# Exploring a nanobody interface, swap by swap

The target is a rhodanese-like domain-containing protein.

Target sequence: MMLKSLQERVAEAKRHCTCLSVEEAERLVRETPGVILLDVREPGEHQMDAVQGFINIPRGVLEMKLPELCPHPDHPILMHCATGGRAALSAEALKAMGYRNVHIIDATFDALKARWGQADDGQD

Starting nanobody, numbered sequentially along the chain: EVQLVESGGGLVQPGGSLRLSCAASGFNSDDPFFIGWVRRAPGKGEELVARILPVIDETYYADSVKGRFTISADISKNTAYLQMNSLRVEDTAVYYCARRDVKYYRPRDWDIWGQGTLVTVSS

In silico complex, binder last:
């Protein structure tokens, strides 16, 4: 028996989550008032460069902290990371907790940063 | 009714320190919120200096103040603090405490503001 690769685990997670392009994510936020925006990268990554509007909750403490911020299972949540992998695994974990309205941005941080900042209505 | 009251402003020489406080009343809501400082200098627009989400201790700093300013909160006192070290003439501004919802709305604005406290950094 061999360990599953990271790529296999991420692919499995993505098949069971709502995975959005950057354009689709912007449409979600525009059309759905009150979405909670999360960056599941490590704090050092967020401190170095961040997309406006995203709250940093590192993947490793997400299940612990998210209920303190949002205890409501149907509340819309949108997550990103560096490449989409950590966000997909995070969505899988949150769905196992009972969160029913979780979305991820399946894109690199650079792609997200380049587009999201152009509208510039999300000062942090 | 929610109100924010700033204090701790004043006149200080370059290189000095000040500590701003923002006392909140009527914030016994269970809903989480950001609290932060926005500054306005003559001839300049607003600049978000720092903000904190106290419930999870998540912070943000403007590049212009990183390493010099530290934001903190005491939830039990409904008070946020901005420790400002190594002050520069360019930090001279009126500093407003402000509150914002964690939920993303467009346009995203700070929805409750204090009256401001003046910080003057001058020889």
């Amino acid at each position: 028996m061999m360990l599953k690769s990271l790529q296999e685990r991420v692919a499995e997670a993505k098949r069971h989550c709502t995975c959005l392009s950057v354009e689709e994510a912007e449409r979600l936020v525009r059309e759905t008032p009150g979405v909670i925006l999360l960056d599941v990268r490590e704090p050092g990554e967020h401190q170095m460069d961040a997309v406006q509007g995203f709250i940093n909750i590192p993947r490793g403490v997400l299940e612990m902290k998210l209920p303190e911020l949002c205890p409501h299972p149907d509340h819309p949540i949108l997550m990103h990371c560096a490449t989409g992998g950590r966000a997909a695994l995070s969505a899988e974990a949150l769905k196992a907790m009972g969160y029913r309205n979780v979305h991820i941005i399946d894109a690199t941080f650079d792609a997200l940063k380049a587009r999201w900042g152009q509208a510039d209505d999300g000062q942090d | 009714e929610v109100q924010l009251v700033e204090s701790g402003g004043g006149l200080v020489q370059p290189g000095g320190s000040l500590r701003l406080s923002c006392a909140a009343s009527g914030f016994n809501s269970d809903d989480p919120f950001f609290i932060g400082w926005v500054r306005r200098a003559p001839g300049k627009g607003e600049e978000l200096v720092a903000r904190i989400l106290p419930v999870i201790d998540e912070t943000y700093y403007a590049d212009s103040v990183k390493g010099r300013f530290t934001i903190s909160a005491d939830i039990s006192k409904n008070t946020a603090y901005l420790q400002m070290n190594s002050l520069r003439v360019e930090d001279t501004a009126v500093y407003y405490c402000a509150r914002r919802d964690v939920k993303y709305y467009r346009p995203r604005d700070w929805d409750i503001w204090g009256q401001g406290t003046l910080v003057t950094v001058s020889s």

All structures and changes in binding here are computed predictions, not measurements.

## 1. What does E58R/R106F do?

In the nanobody's CDR2 loop, E58 rests against target I55 and N56 and hydrogen-bonds to the N56 backbone. R106, in CDR3, only grazes target V29 and A119.

Predicted binding is greatly reduced, and the design has no reliable placement on the target. Arginine reverses the charge at 58 and may be unable to replace glutamate's hydrogen bond, though R106F could also contribute.

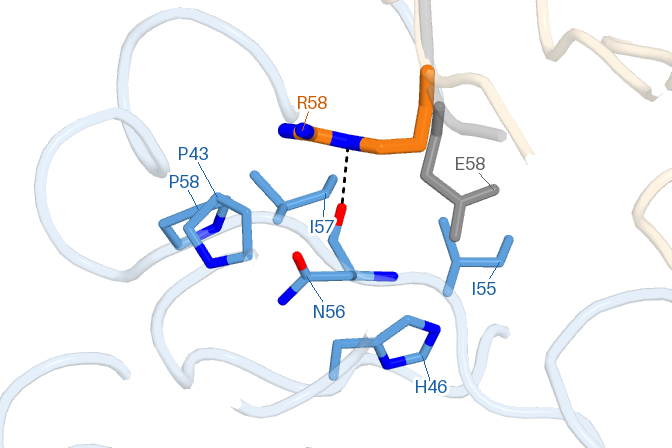
E58R near target I55, N56 and I57, with the old side chain gray, the new one orange and target residues blue. Throughout, dashed lines are the polar contacts of just the one model drawn; the text goes by what most predictions agree on, which may be fewer bonds.

## 2. How does E58S/K103L/Y104G fare?

Besides shortening E58, this design alters CDR3. K103 lies against target G34 and H75, while Y104 touches target V29, L37 and G53 and forms backbone hydrogen bonds with G34 and V35.

The predicted effect is strongly negative. No dependable binding arrangement emerges, perhaps because trimming side chains in two loops removes too much support at once.

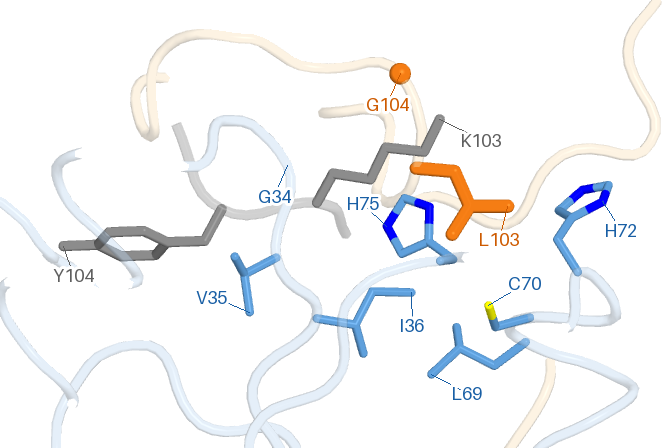
K103L/Y104G laid onto the parent's pose, near target G34, I36 and H75.

## 3. What about L53V/K103L/Y104G?

The same CDR3 swaps now accompany a change to CDR2's L53, which contacts target I55 and L69.

Predicted binding is essentially unchanged, so the parent sequence stays. The nanobody shifts: V53 keeps only target I55, L103 meets target I36, C70 and H75, and G104 retains a backbone bond to target G34. Gains may offset losses. Since the CDR3 pair is tolerated here, suspicion in design 2 falls on E58S.

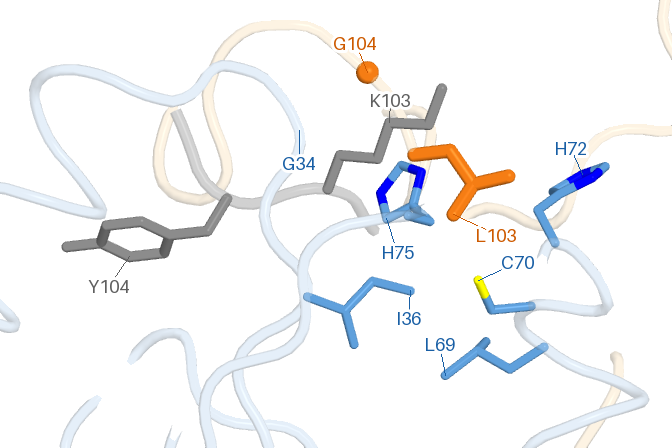
K103L/Y104G near target G34, I36 and C70, with the parent laid onto this design's pose.

## 4. What comes of N28T/V55L/K103L?

N28, in CDR1, has no lasting target contact. CDR2's V55 touches target E68, and K103 sits against target G34 and H75.

The modelled interface improves, and this becomes the parent sequence. L55 reaches target L69, and L103 nestles against target I36, C70 and H75. As the nanobody shifts, its R51 bonds to the target F54 backbone, while its I56 loses target K65. Leucine plausibly suits both largely nonpolar patches, but no single swap can take the credit.

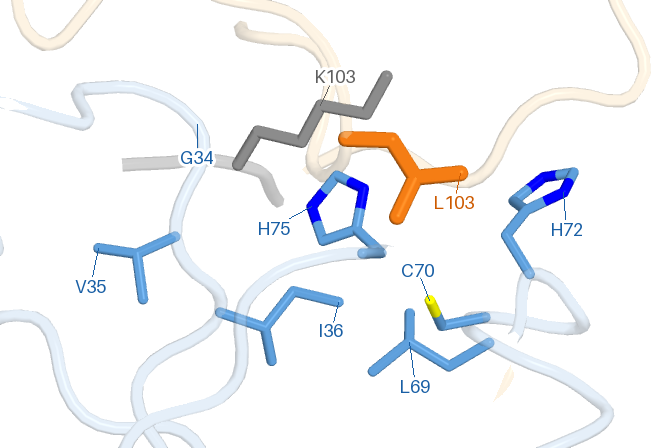
K103L beside target I36, C70 and H75.

## 5. Where does L53V/Y104G lead?

L53 still spans target I55 and L69, whereas Y104 has no persistent contact in the new parent.

The pair is predicted to be neutral and is not kept. V53 gives up target L69, and G104 just brushes target G34. Neighbors may compensate, as nanobody I56 picks up L69 and V102 meets target I36.

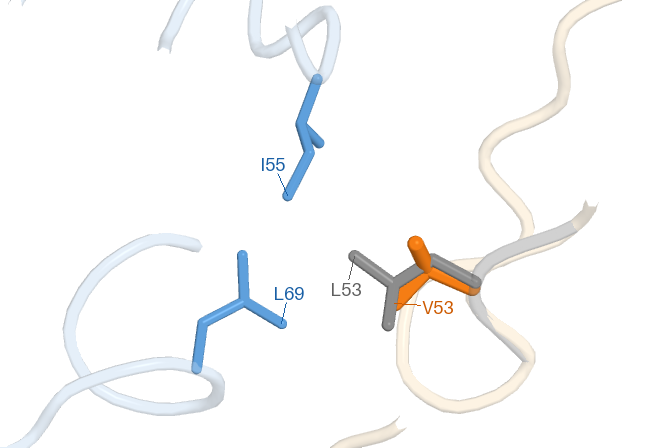
L53V beside target I55 and L69.

## 6. What happens with F34Y/R51W/L53V?

These residues face one target segment. CDR1's F34 touches target I55, R51 bonds to the target F54 backbone, and L53 contacts target I55 and L69.

The design is predicted to bind far more weakly, with no trustworthy bound structure. L53V has been tolerated twice, so crowding by tyrosine or tryptophan seems the likelier cause.

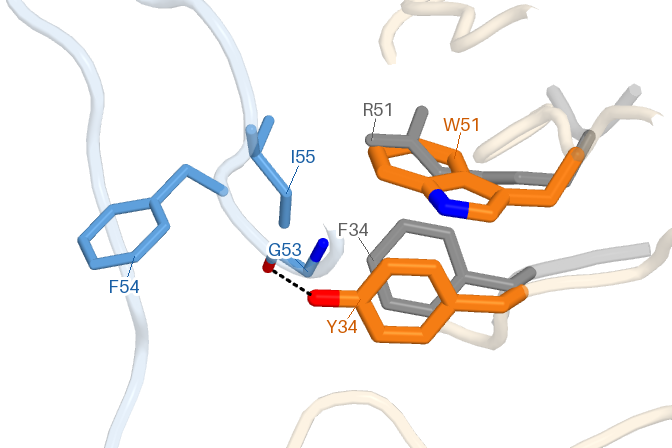
F34Y/R51W near target G53, F54 and I55.

## 7. How does F34Y/D109N play out?

This design adds a hydroxyl to F34, against target I55, and neutralizes CDR3's D109, which has no regular target partner.

The modelled interface deteriorates sharply. Y34 only skims target F54 and I55, and N109 grazes target Q123. The nanobody moves, losing contacts with target A50, Q52 and F54. A hydroxyl may fit poorly against nonpolar I55, consistent with design 6, although F34Y is never tested alone.

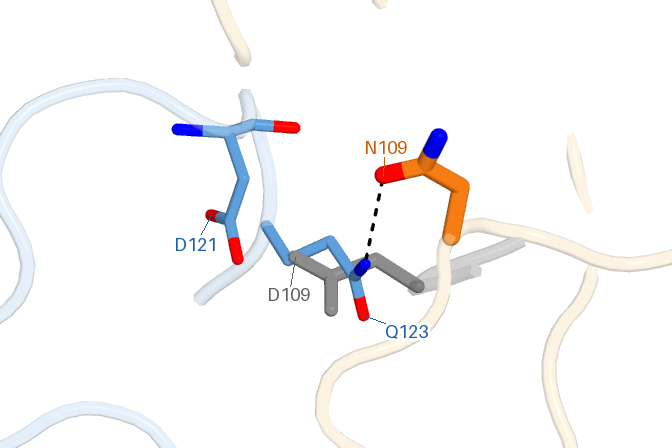
D109N near target D121 and Q123, with the parent laid onto this design's pose.

## 8. What is the effect of L55W/R106L?

Nanobody L55 leans on target L69, while R106 lightly touches target P33.

The swaps are predicted to be highly deleterious. Yet W55 still meets target L69, L106 brushes target P33 and G34, and nanobody I56 gains packing. The contacts do not explain this result.

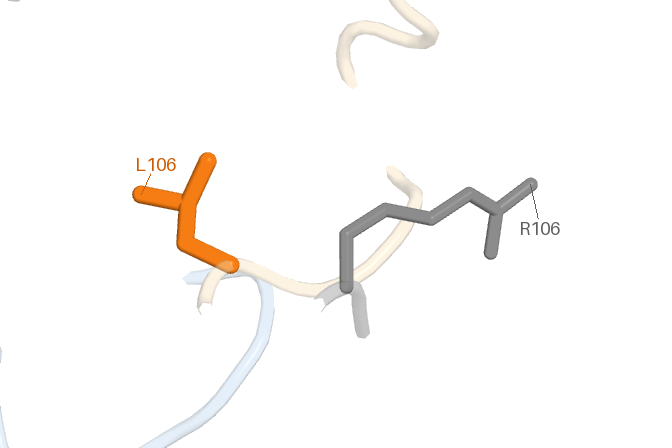
R106L, with no target residue close enough to be drawn.

## 9. What does R100Q/Y104G change?

Neither CDR3 residue holds a steady target contact in the parent sequence.

The predicted effect is positive, and both swaps carry forward. Q100 still has no steady partner, and G104 only grazes target G34. The gains are nearby: Y105 forms a backbone bond with target G34 and contacts L37, and P107 meets target V29, although R51 loses its bond to target F54. Glycine's flexibility may help the loop settle, but Y104G also appears in neutral designs, so R100Q may matter too.

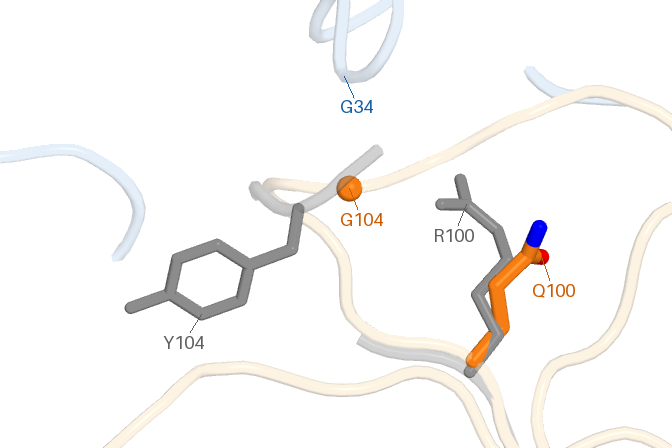
R100Q/Y104G with target G34.

## 10. How does L53V/E58S/D109E compare?

L53 touches target I55 and L69. E58 lies along target I55 and N56, bonding to the latter's backbone, and D109 has no stable contact.

Predicted binding is much reduced. S58 keeps the hydrogen bond but loses the packing, nanobody V53 and L55 both lose target L69, and E109 finds no partner. Thinning several CDR2 contacts together is a plausible cause.

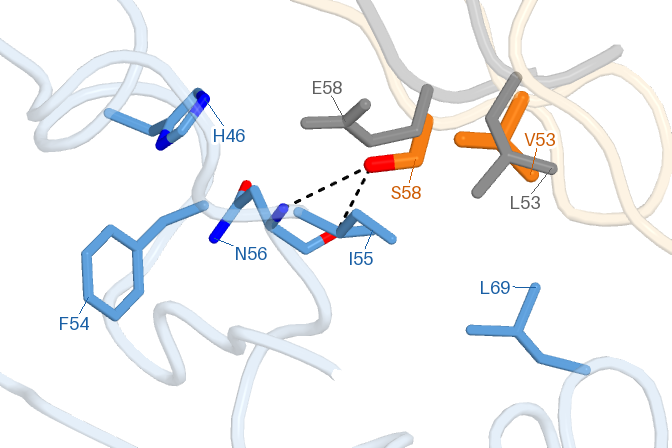
L53V/E58S near target I55, N56 and L69.

## 11. And E58S/R108G?

E58, against target I55 and N56, is shortened again, this time alongside CDR3's R108, which barely reaches target D120.

The predicted effect is about neutral, and the parent sequence stands. S58 retains its bond to the target N56 backbone, G108 skims target D124, and R51 gains contact with target G53. Serine can apparently suffice at 58 in some surroundings.

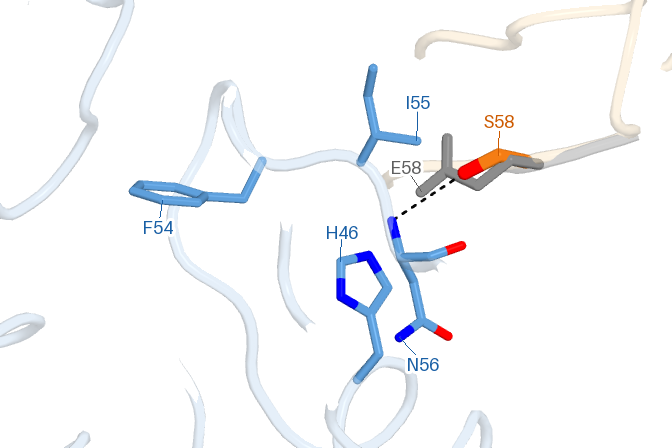
E58S beside target H46, I55 and N56.

## 12. What follows from L53T/E58D?

L53, against target I55 and L69, becomes smaller and more polar. E58, against target I55 and N56, loses one carbon but keeps its charge.

This design is predicted to bind more tightly and becomes the parent sequence. D58 preserves both the packing and the hydrogen bond, while T53 only brushes leucine's former partners. R51 now touches target G53 and bonds to its backbone. The shorter acid may let CDR2 sit more snugly, though the two swaps cannot be separated.

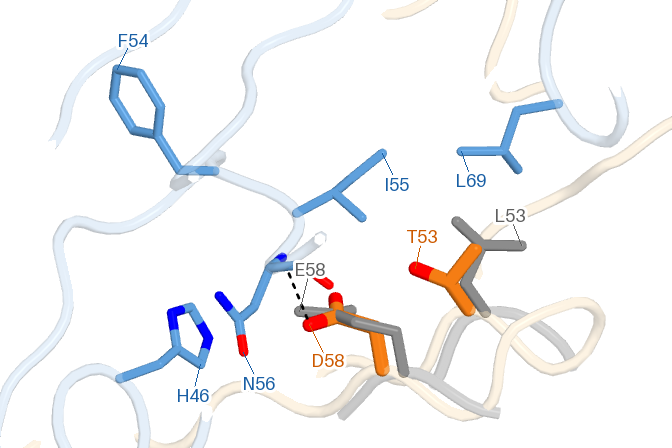
L53T/E58D near target I55, N56 and L69.

## 13. What does D58W/R108M bring?

D58 contacts target I55 and N56 and bonds to the N56 backbone. R108 now rests on target Q123.

The pair is predicted to be strongly deleterious, leaving no credible docking arrangement. Tryptophan is bulky and cannot accept a hydrogen bond as aspartate does, which may explain the loss.

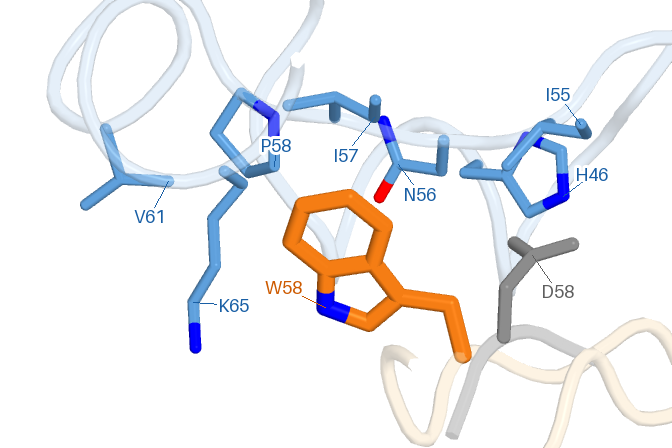
D58W near target H46, N56 and I57.

## 14. Does D58W/R108Y behave differently?

Tryptophan again replaces D58 beside target N56, while R108, against target Q123, becomes aromatic.

Again the predicted effect is strongly negative, and the bound position is uncertain. The shared D58W is the natural suspect, although both designs also remove R108.

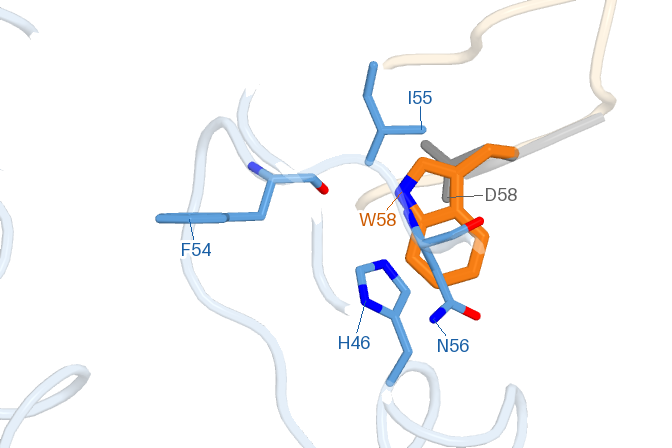
D58W laid onto the parent's pose, near target H46, I55 and N56.

## 15. How about D58S/V102T?

D58, against target I55 and N56, loses its charge. CDR3's V102, in loose contact with target G34, I36, I55 and L69, gains a hydroxyl.

The modelled interface deteriorates severely, with no well-defined complex. Serine is tolerated at 58 in design 11, so the cause may be its altered surroundings, a polar T102 among nonpolar neighbors, or both.

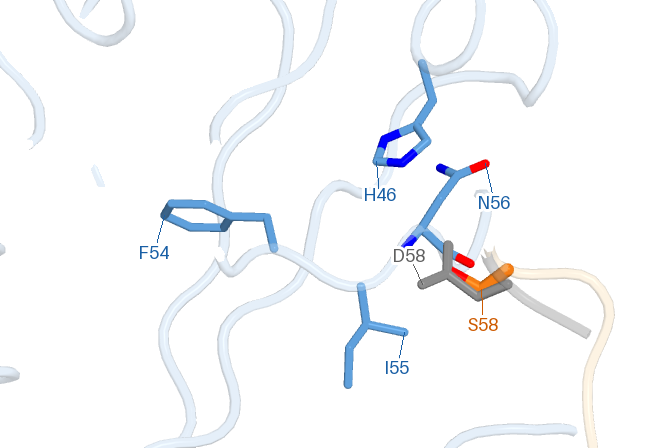
D58S laid onto the parent's pose, near target I55 and N56.

## 16. What results from R51L/Y105R/P107Y?

R51 bonds to the target G53 backbone. Y105 pairs its backbone with target G34 and touches L37, and P107 sits on target V29.

The design is predicted to bind much more weakly and cannot be placed with confidence. Leucine cannot make arginine's side-chain hydrogen bond, and the other swaps may unsettle CDR3's packing.

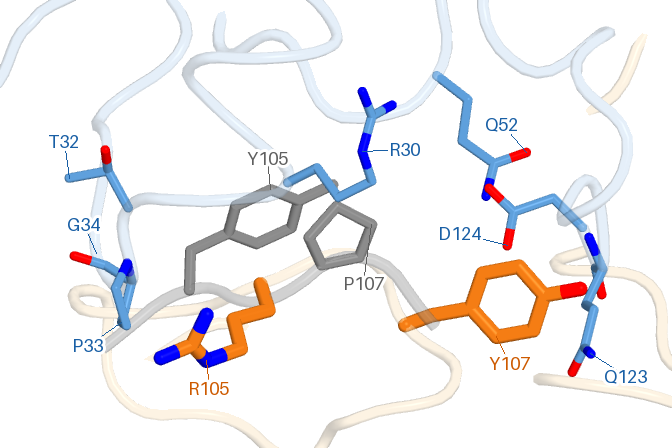
Y105R/P107Y laid onto the parent's pose, near target R30, P33 and G34.

## 17. What does R51I/V102L/G104Y do?

R51 holds the target G53 backbone, V102 lightly contacts the patch around target I36 and L69, and G104 grazes target G34.

Predicted binding is heavily reduced, with no reliable structure to inspect. Losing R51's hydrogen bond could be responsible, or the larger side chains may not fit CDR3's present shape.

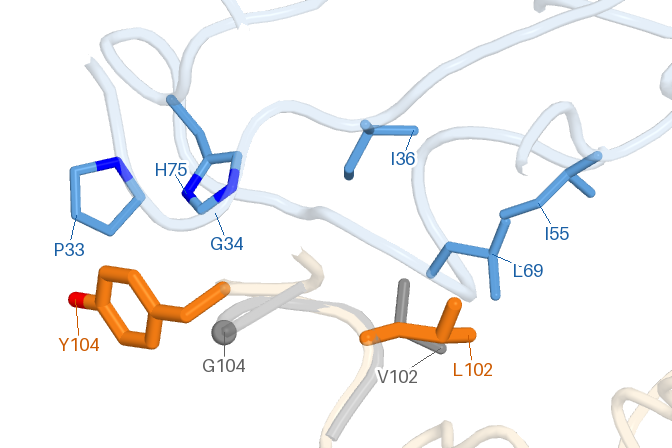
V102L/G104Y laid onto the parent's pose, near target G34, I36 and L69.

## What this target wants

Design 12 is the best overall and is predicted to bind far more tightly than the start. It carries N28T/L53T/V55L/E58D/R100Q/K103L/Y104G.

Final sequence: EVQLVESGGGLVQPGGSLRLSCAASGFTSDDPFFIGWVRRAPGKGEELVARITPLIDDTYYADSVKGRFTISADISKNTAYLQMNSLRVEDTAVYYCARQDVLGYRPRDWDIWGQGTLVTVSS

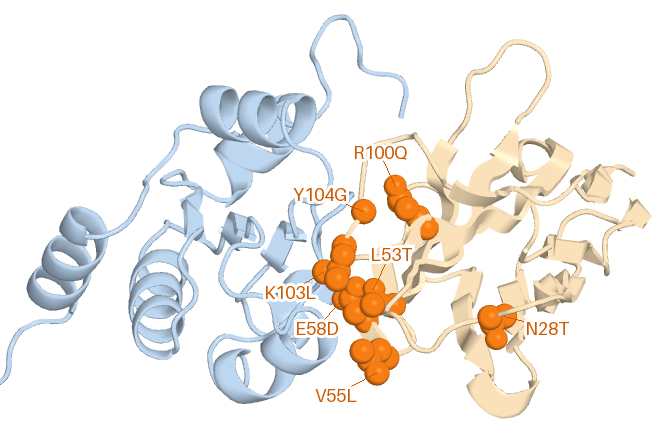
The final complex, with the target pale blue, the nanobody pale orange and side chains that differ from the start as orange spheres.

The predictions favor nonpolar cover for target I55, I57 and L69, supplied by nanobody P32, F34, L55 and I56, with room for a small threonine at 53. In CDR3, they favor leucine at 103 against target I36, C70 and H75, followed by a flexible G104, with Y105 and P107 on target L37 and V29.

They also favor hydrogen bonds to the target's backbone: a short acid at nanobody position 58 for target N56, arginine at 51 for target G53, and the main chain of 105 for target G34.

Because the swaps always come in groups, the cautions are inferences. The predictions argue against arginine or tryptophan at 58, tyrosine at 34, replacing R51, the L55W/R106L pair, and trimming CDR2 so far that it loses packing on both target I55 and L69.